# Side-chain changes in a minibinder against a nucleotidyl transferase domain protein

The target is a polymerase nucleotidyl transferase domain-containing protein from the Terrabacteria group.

Target sequence: MDMEKIREIAVPILQRHGVAKAFVFGSYAKGKQGEDSDIDILIEYAPGARKSLLTHAKLINELREALQKDVDVVTEASLSPYFREKVLRERRAIL

Starting minibinder, 91 residues: SVDPQGMSPAEKTQYNALTVAEWLLKKAAKNPGDDAAIFIINQLKNLKELDAYLIVKQIIKLDKAMVLRMAKLADKKTLLYRVIKRVIGEN

Backbone model:
Amino acid sequence: MDMEKIREIAVPILQRHGVAKAFVFGSYAKGKQGEDSDIDILIEYAPGARKSLLTHAKLINELREALQKDVDVVTEASLSPYFREKVLRERRAIL
Amino acid sequence: SVDPQGMSPAEKTQYNALTVAEWLLKKAAKNPGDDAAIFIINQLKNLKELDAYLIVKQIIKLDKAMVLRMAKLADKKTLLYRVIKRVIGEN
Repeated sequence: MDMEKIREIAVPILQRHGVAKAFVFGSYAKGKQGEDSDIDILIEYAPGARKSLLTHAKLINELREALQKDVDVVTEASLSPYFREKVLRERRAIL
Repeated sequence: SVDPQGMSPAEKTQYNALTVAEWLLKKAAKNPGDDAAIFIINQLKNLKELDAYLIVKQIIKLDKAMVLRMAKLADKKTLLYRVIKRVIGEN
């Protein structure tokens, strides 16, 4: 699975969940993914989007089902400060 | 009614609470020492009691030691602390 396929499958789901911007980072952004690599997605919800930990989990589960891969979804606010700078440097826009 | 994936609304809520628990533990592992537990506490401290309870119940099944550390570090005057103690007492 490559970046174009991820964008094609993920963007409609992200938009339905009120996501305004999205980026892939990690191994998929660097082209270093293996068969068991997670798809790492950084998102920004639109202003006024309804969000909670449980609605965020719903998005994660829908993406996992559609992509048939393990998916991790983070917001900028939920990034670990120890990891944040690396993620922001390597990210690639999909939405 | 049951959605196309075959889960009732109650089953979906429990499944999403498990997803939150797994997600929180994964993110917490990016933090050193006690900061891992503090990260999880900060994510849960403003939740409604039922939501926090459902999530902590899943966390304790996955990593009981983390929940014990959360009990040591959480503000004992908070709703979240009472939830943590309840879940520990049930397990």

The site centers on a target helix bearing Leu53, Leu54, Ala57, Ile60 and Asn61, and extends to a strand at Asp72 and loops at Asp38 and Ser80 to Phe83. The binder meets it mainly through helix 1.

All structures and binding effects described here are computed, and none has been tested by experiment. Each trial modifies the baseline, the best design so far, which is initially the starting sequence.

## Trial 1: K26N

K26N is a much poorer predicted binder than the baseline. Lys26, in binder helix 1, forms a salt bridge with target Asp38, which a short, neutral asparagine cannot reproduce. That loss is a plausible cause, although the variant cannot be placed reliably on the target.

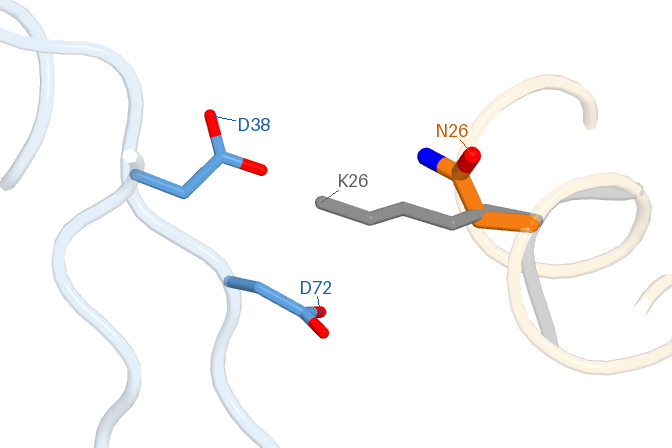
K26N is overlaid on the baseline pose near target Asp38 and Asp72, with the old side chain gray, the new one orange and target residues blue. These views use one predicted model apiece and draw its polar contacts as dashes; the discussion ignores those that don't recur across predictions.

## Trial 2: Q43W

Q43W gives a poorer predicted binder. Gln43, in binder helix 2, only grazes target Leu53. A bulky tryptophan may be hard to accommodate here, but its contacts are uncertain.

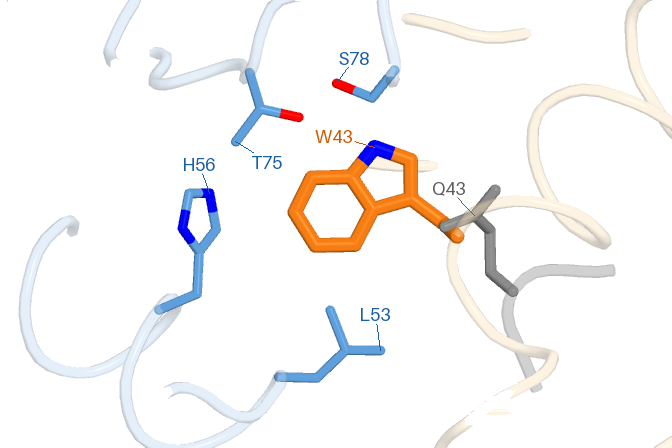
Q43W is shown with target Leu53, His56, Thr75 and Ser78.

## Trial 3: N16Y

With N16Y, the design is a much poorer predicted binder. Asn16, in binder helix 1, rests against target Ala57 and Lys58 and hydrogen-bonds to Asn61. No dependable arrangement emerges for tyrosine, whose ring probably fits badly where a small amide sat.

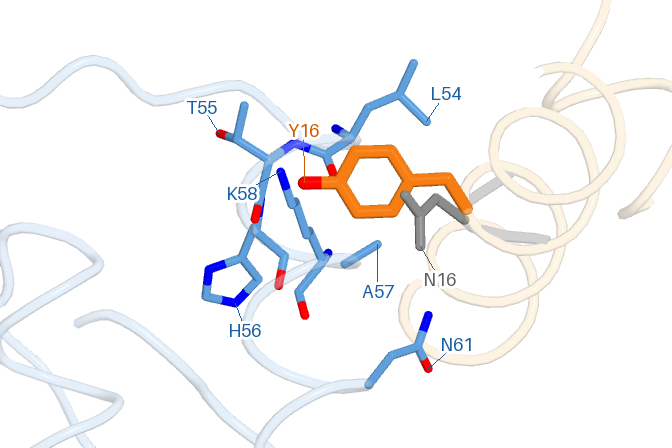
N16Y is overlaid on the baseline pose near target Ala57, Lys58 and Asn61.

## Trial 4: D35I

D35I is a poorer predicted binder. Asp35, in binder helix 2, hydrogen-bonds to target Tyr82. An isoleucine side chain cannot make that bond, which may explain the result, though the new geometry is unresolved.

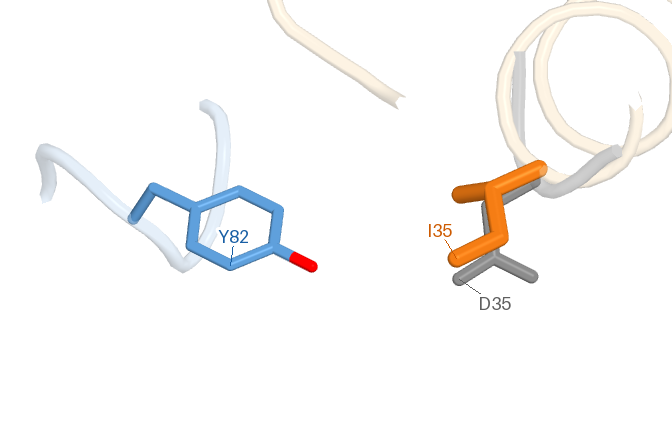
D35I is shown with target Tyr82.

## Trial 5: T13I

T13I also yields a poorer predicted binder. Thr13, in binder helix 1, scarcely reaches target Leu54, and the variant's placement is uncertain. The contacts do not explain this result.

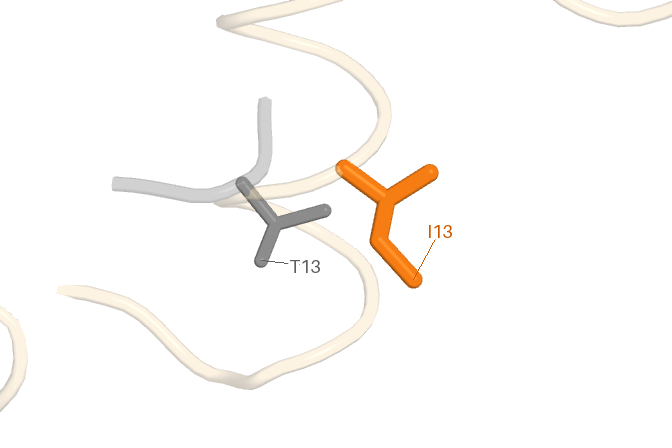
T13I is shown with no target residue near enough to draw.

## Trial 6: I55T

The I55T variant is a much poorer predicted binder. Ile55, in binder helix 3, lies against target Leu53. Smaller, more polar threonine presumably covers this hydrophobic side chain less well, but the model is too uncertain to show it.

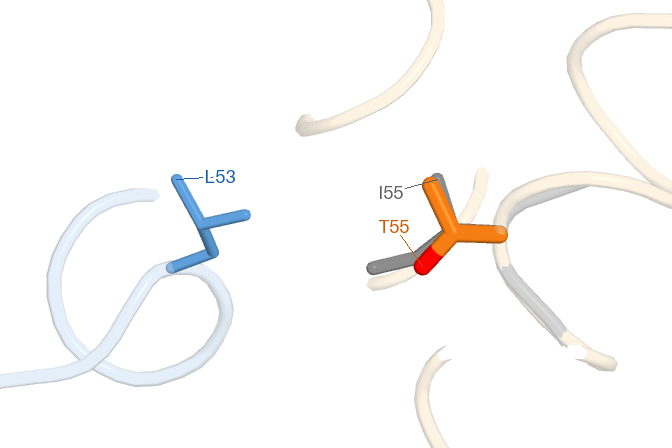
I55T is overlaid on the baseline pose beside target Leu53.

## Trial 7: N16G+L44P

N16G+L44P makes a much poorer predicted binder, with no clear binding orientation. Glycine removes the binder amide that bonds to target Asn61. Binder Leu44 only brushes target Leu53, but proline could distort helix 2, just as glycine could loosen helix 1. Their effects cannot be separated.

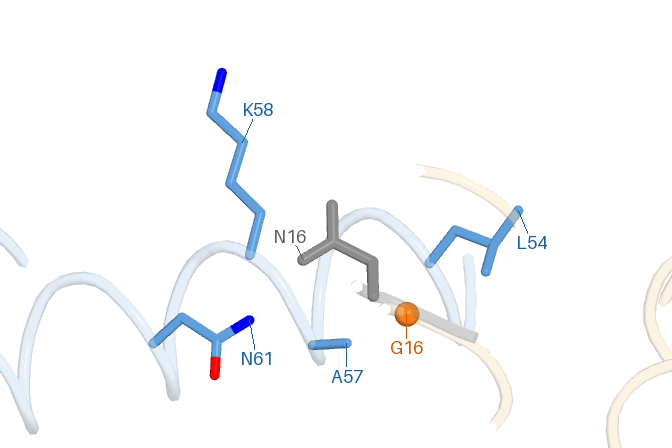
N16G is shown with target Leu54, Ala57, Lys58 and Asn61.

## Trial 8: Q43I

Q43I is a poorer predicted binder, and its interface is ill defined. Both isoleucine and tryptophan fare worse than glutamine, suggesting that binder position 43 prefers a flexible polar group despite the nearby target Leu53.

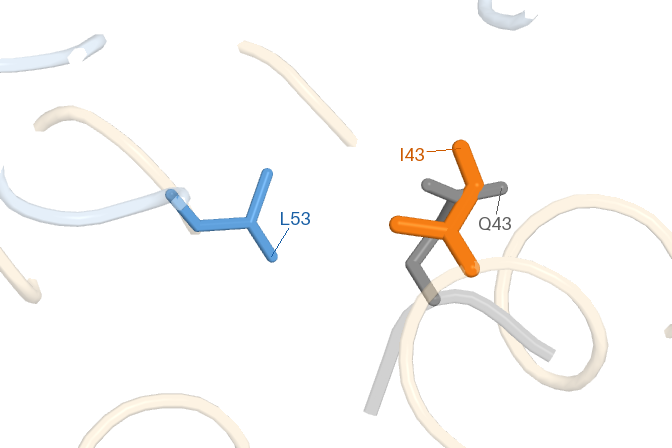
Q43I is shown with target Leu53.

## Trial 9: Q43S+I55K

Q43S+I55K produces a much poorer predicted binder that cannot be positioned with confidence. Serine shortens binder residue 43, while lysine puts a charge where binder Ile55 met target Leu53. Lost hydrophobic packing would agree with I55T, but either mutation may contribute.

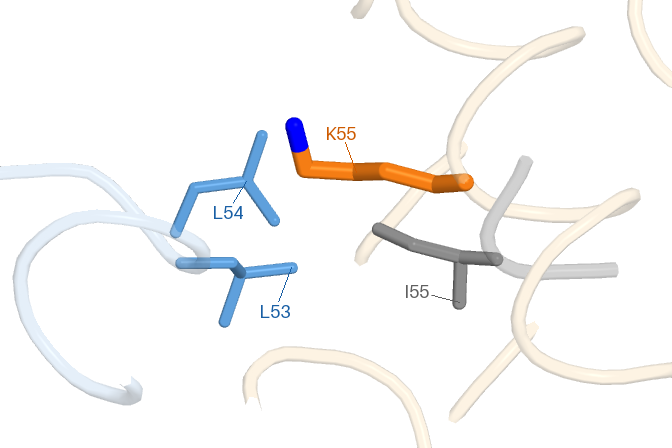
I55K is overlaid on the baseline pose near target Leu53 and Leu54.

## Trial 10: T19L

T19L is a much poorer predicted binder. Thr19, in binder helix 1, nestles among target Ala57, Ile60 and Asn61 and hydrogen-bonds to the last. Leucine's contacts are unknown, but its extra bulk and missing hydroxyl are both plausible liabilities.

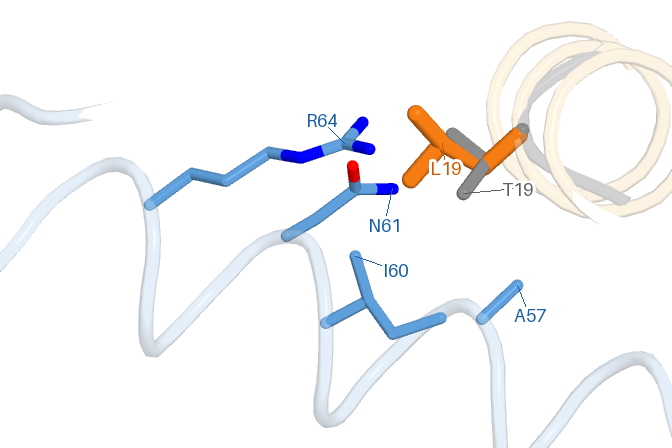
T19L is overlaid on the baseline pose near target Ala57, Ile60, Asn61 and Arg64.

## Trial 11: N16Q

N16Q gives a poorer predicted binder, without a trustworthy model of the complex. Glutamine keeps the amide but adds a methylene group, so the bond to target Asn61 may depend on reach as well as chemistry.

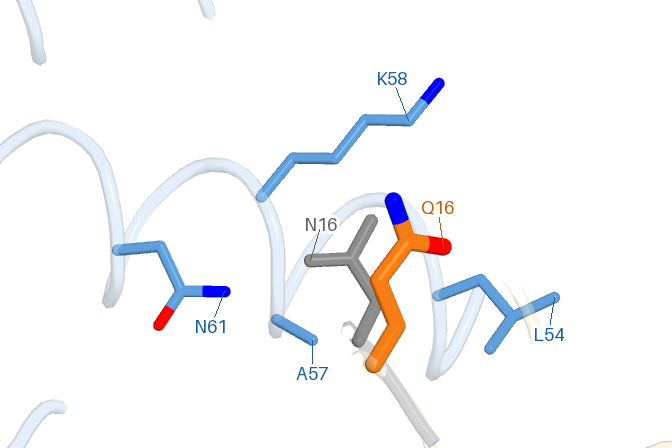
N16Q is shown with target Leu54, Ala57, Lys58 and Asn61.

## Trial 12: N16M+D51F

The pair N16M+D51F is a poorer predicted binder. Methionine lacks the amide that bonds to target Asn61, and phenylalanine replaces Asp51 of binder helix 3, which touches target Leu54. With two changes and an uncertain interface, neither can be singled out.

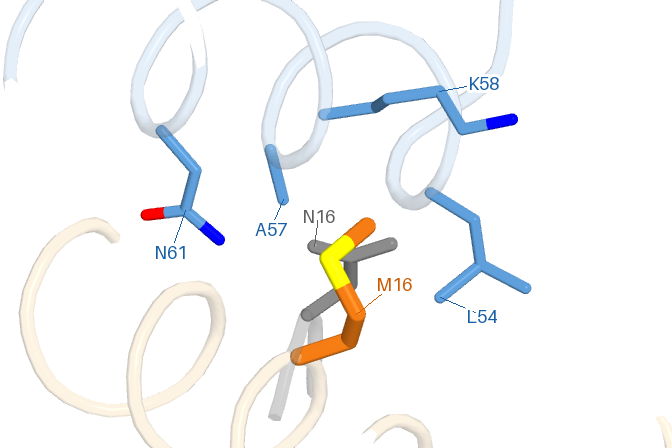
N16M is shown with target Leu54, Ala57, Lys58 and Asn61.

## Trial 13: W23L+K26Y

W23L+K26Y is a much poorer predicted binder, so the starting sequence remains the baseline. Trp23, in binder helix 1, contacts target His56, Ile60 and Ser78 and hydrogen-bonds to Asp72 and the Val73 backbone. Leucine lacks its broad ring and side-chain donor, while tyrosine cannot replace the salt bridge to target Asp38. Both losses could matter, although the variant's own contacts remain undetermined.

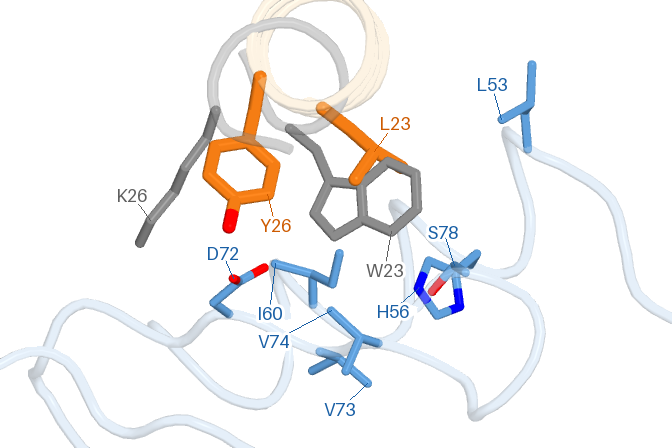
W23L+K26Y is shown with target His56, Ile60, Asp72, Val73 and Ser78.

## Trial 14: L47E

L47E is a much better predicted binder and becomes the baseline. Leu47, in a binder loop, leans on target Leu53. Glutamate keeps that contact and adds a hydrogen bond to the Leu53 backbone. Backbone NH groups near the start of a helix often lack partners, so a carboxylate probably suits this spot.

Elsewhere, binder Trp23 gains contact with target Leu53, and binder Gln43 meets target Ser78 and bonds to the Ala77 backbone.

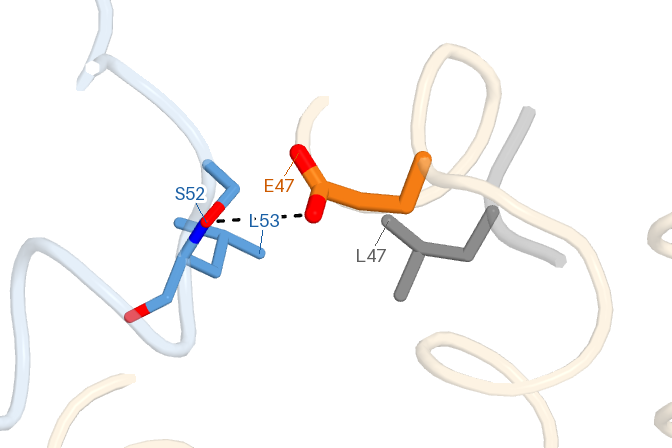
L47E is shown with target Ser52 and Leu53.

## Trial 15: E47P

E47P gives a poorer predicted binder, and Glu47 stays. Proline makes no persistent target contact. Binder Glu49 takes over the bond to the target Leu53 backbone, but binder Trp23 loses contact with target Leu53 and Val74, and binder Lys30 with target Phe83. The substitute bond apparently does not compensate.

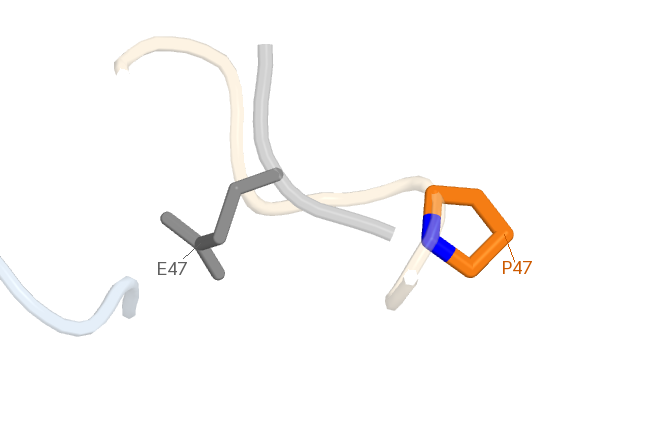
E47P is shown with the old binder overlaid on the new pose and no target residue near enough to draw.

## Trial 16: P4Y

P4Y makes a better predicted binder and is carried forward with L47E. Pro4, in the binder's N-terminal loop, has no lasting target contact. Tyrosine lies against target Asn61 and Glu62, and its backbone hydrogen-bonds to Glu65. Binder Gln5 also touches Glu65 and bonds to it through its own backbone, while binder Asn16 gains contact with target Lys58.

This extension seems to outweigh the losses: binder Asn31 and Asp35 give up their bonds to target Ser80 and Tyr82, respectively, and binder Trp23 leaves target Leu53.

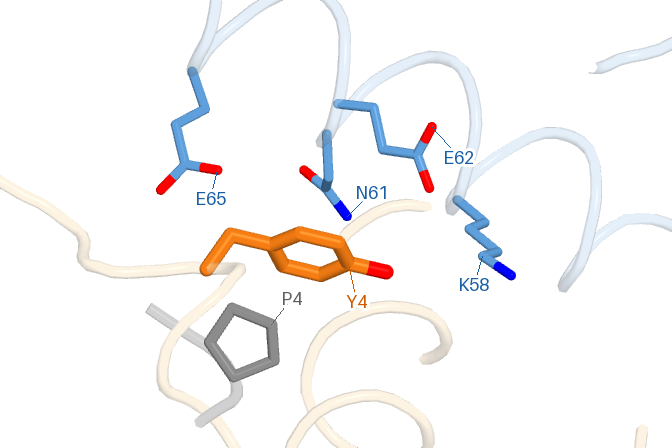
P4Y is shown with target Lys58, Asn61, Glu62 and Glu65.

## Trial 17: N31F

N31F is about as good a predicted binder as the baseline and is not adopted. Binder loop residue Asn31 has no stable target partner at this stage. Phenylalanine reaches target Pro81, while binder Glu47 loses contact with target Ser52, perhaps offsetting the gain.

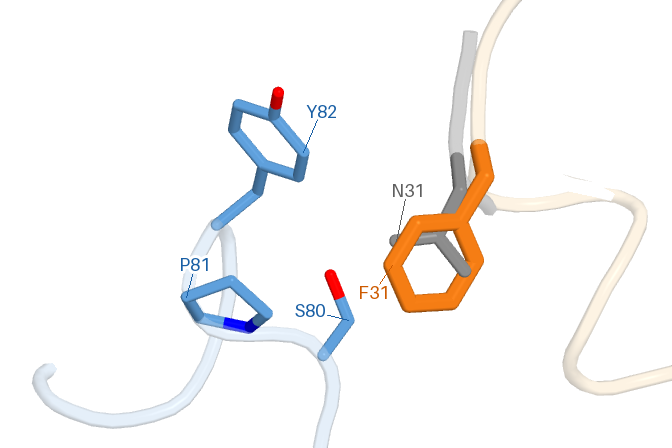
N31F is shown with target Ser80, Pro81 and Tyr82.

## Trial 18: K27Q+N31F

K27Q+N31F is a better predicted binder, and both mutations are kept. In binder helix 1, Gln27 hydrogen-bonds to target Asp72 in place of lysine's salt bridge, and binder Lys26 now pairs with Asp72 as well as Asp38. Binder Phe31 rests on target Ser80 and Pro81, while contact with target Lys58 passes from binder Asn16 to Tyr4.

Since N31F alone changes little, K27Q appears to make the difference, perhaps by freeing Asp72 for the neighboring lysine. Whether it needs Phe31 is untested.

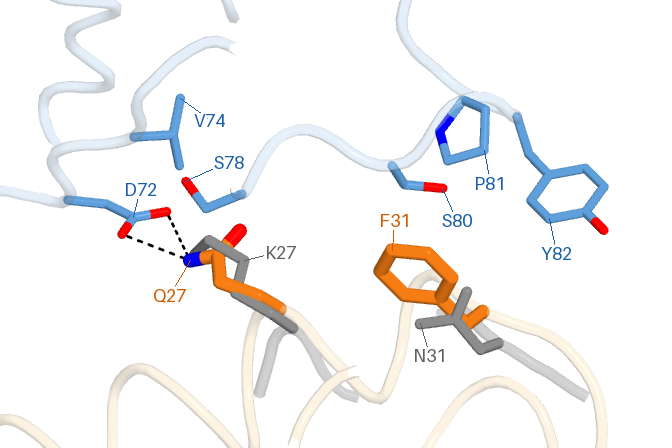
K27Q+N31F is shown with target Asp72, Val74, Ser80, Pro81 and Tyr82.

## P4Y+K27Q+N31F+L47E

The best design overall combines these four mutations and is a much better predicted binder than the start, with a confidently modeled interface.

Final sequence: SVDYQGMSPAEKTQYNALTVAEWLLKQAAKFPGDDAAIFIINQLKNEKELDAYLIVKQIIKLDKAMVLRMAKLADKKTLLYRVIKRVIGEN

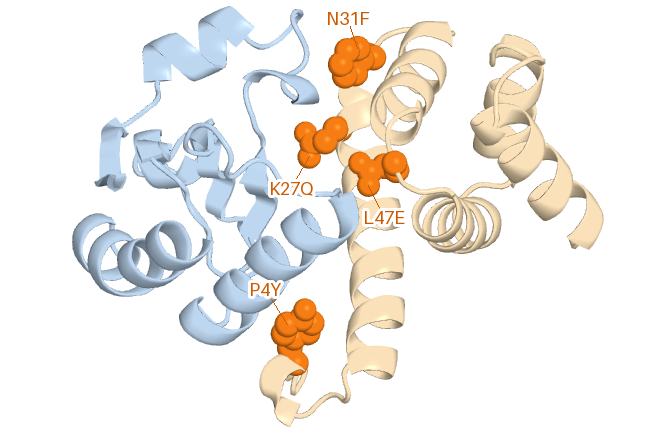
The final complex has the target in pale blue, the binder in pale orange and the side chains that differ from the start as orange spheres.

## What the target wants from a binder

The predictions favor a binder helix 1 with compact polar side chains, Asn16 and Thr19, bonded to target Asn61, and a large aromatic donor, Trp23, spanning the target's helix and strand. Binder Lys26 supplies positive charge for target Asp38 and Asp72, with neutral Gln27 alongside.

Target Leu53 is best served in two ways, by hydrophobic binder Ile55 against it and by binder Glu47 bonded to its backbone. At the edges, binder Tyr4 usefully extends the interface, whereas Phe31 shows no benefit alone.

The predictions disfavor larger side chains at binder positions 16 and 19, loss of the charge at 26, polar residues at 55 and proline at 47. Added hydrophobicity is no general remedy, since the replacements of that kind tried at positions 13, 35 and 43 all give poorer predicted binders.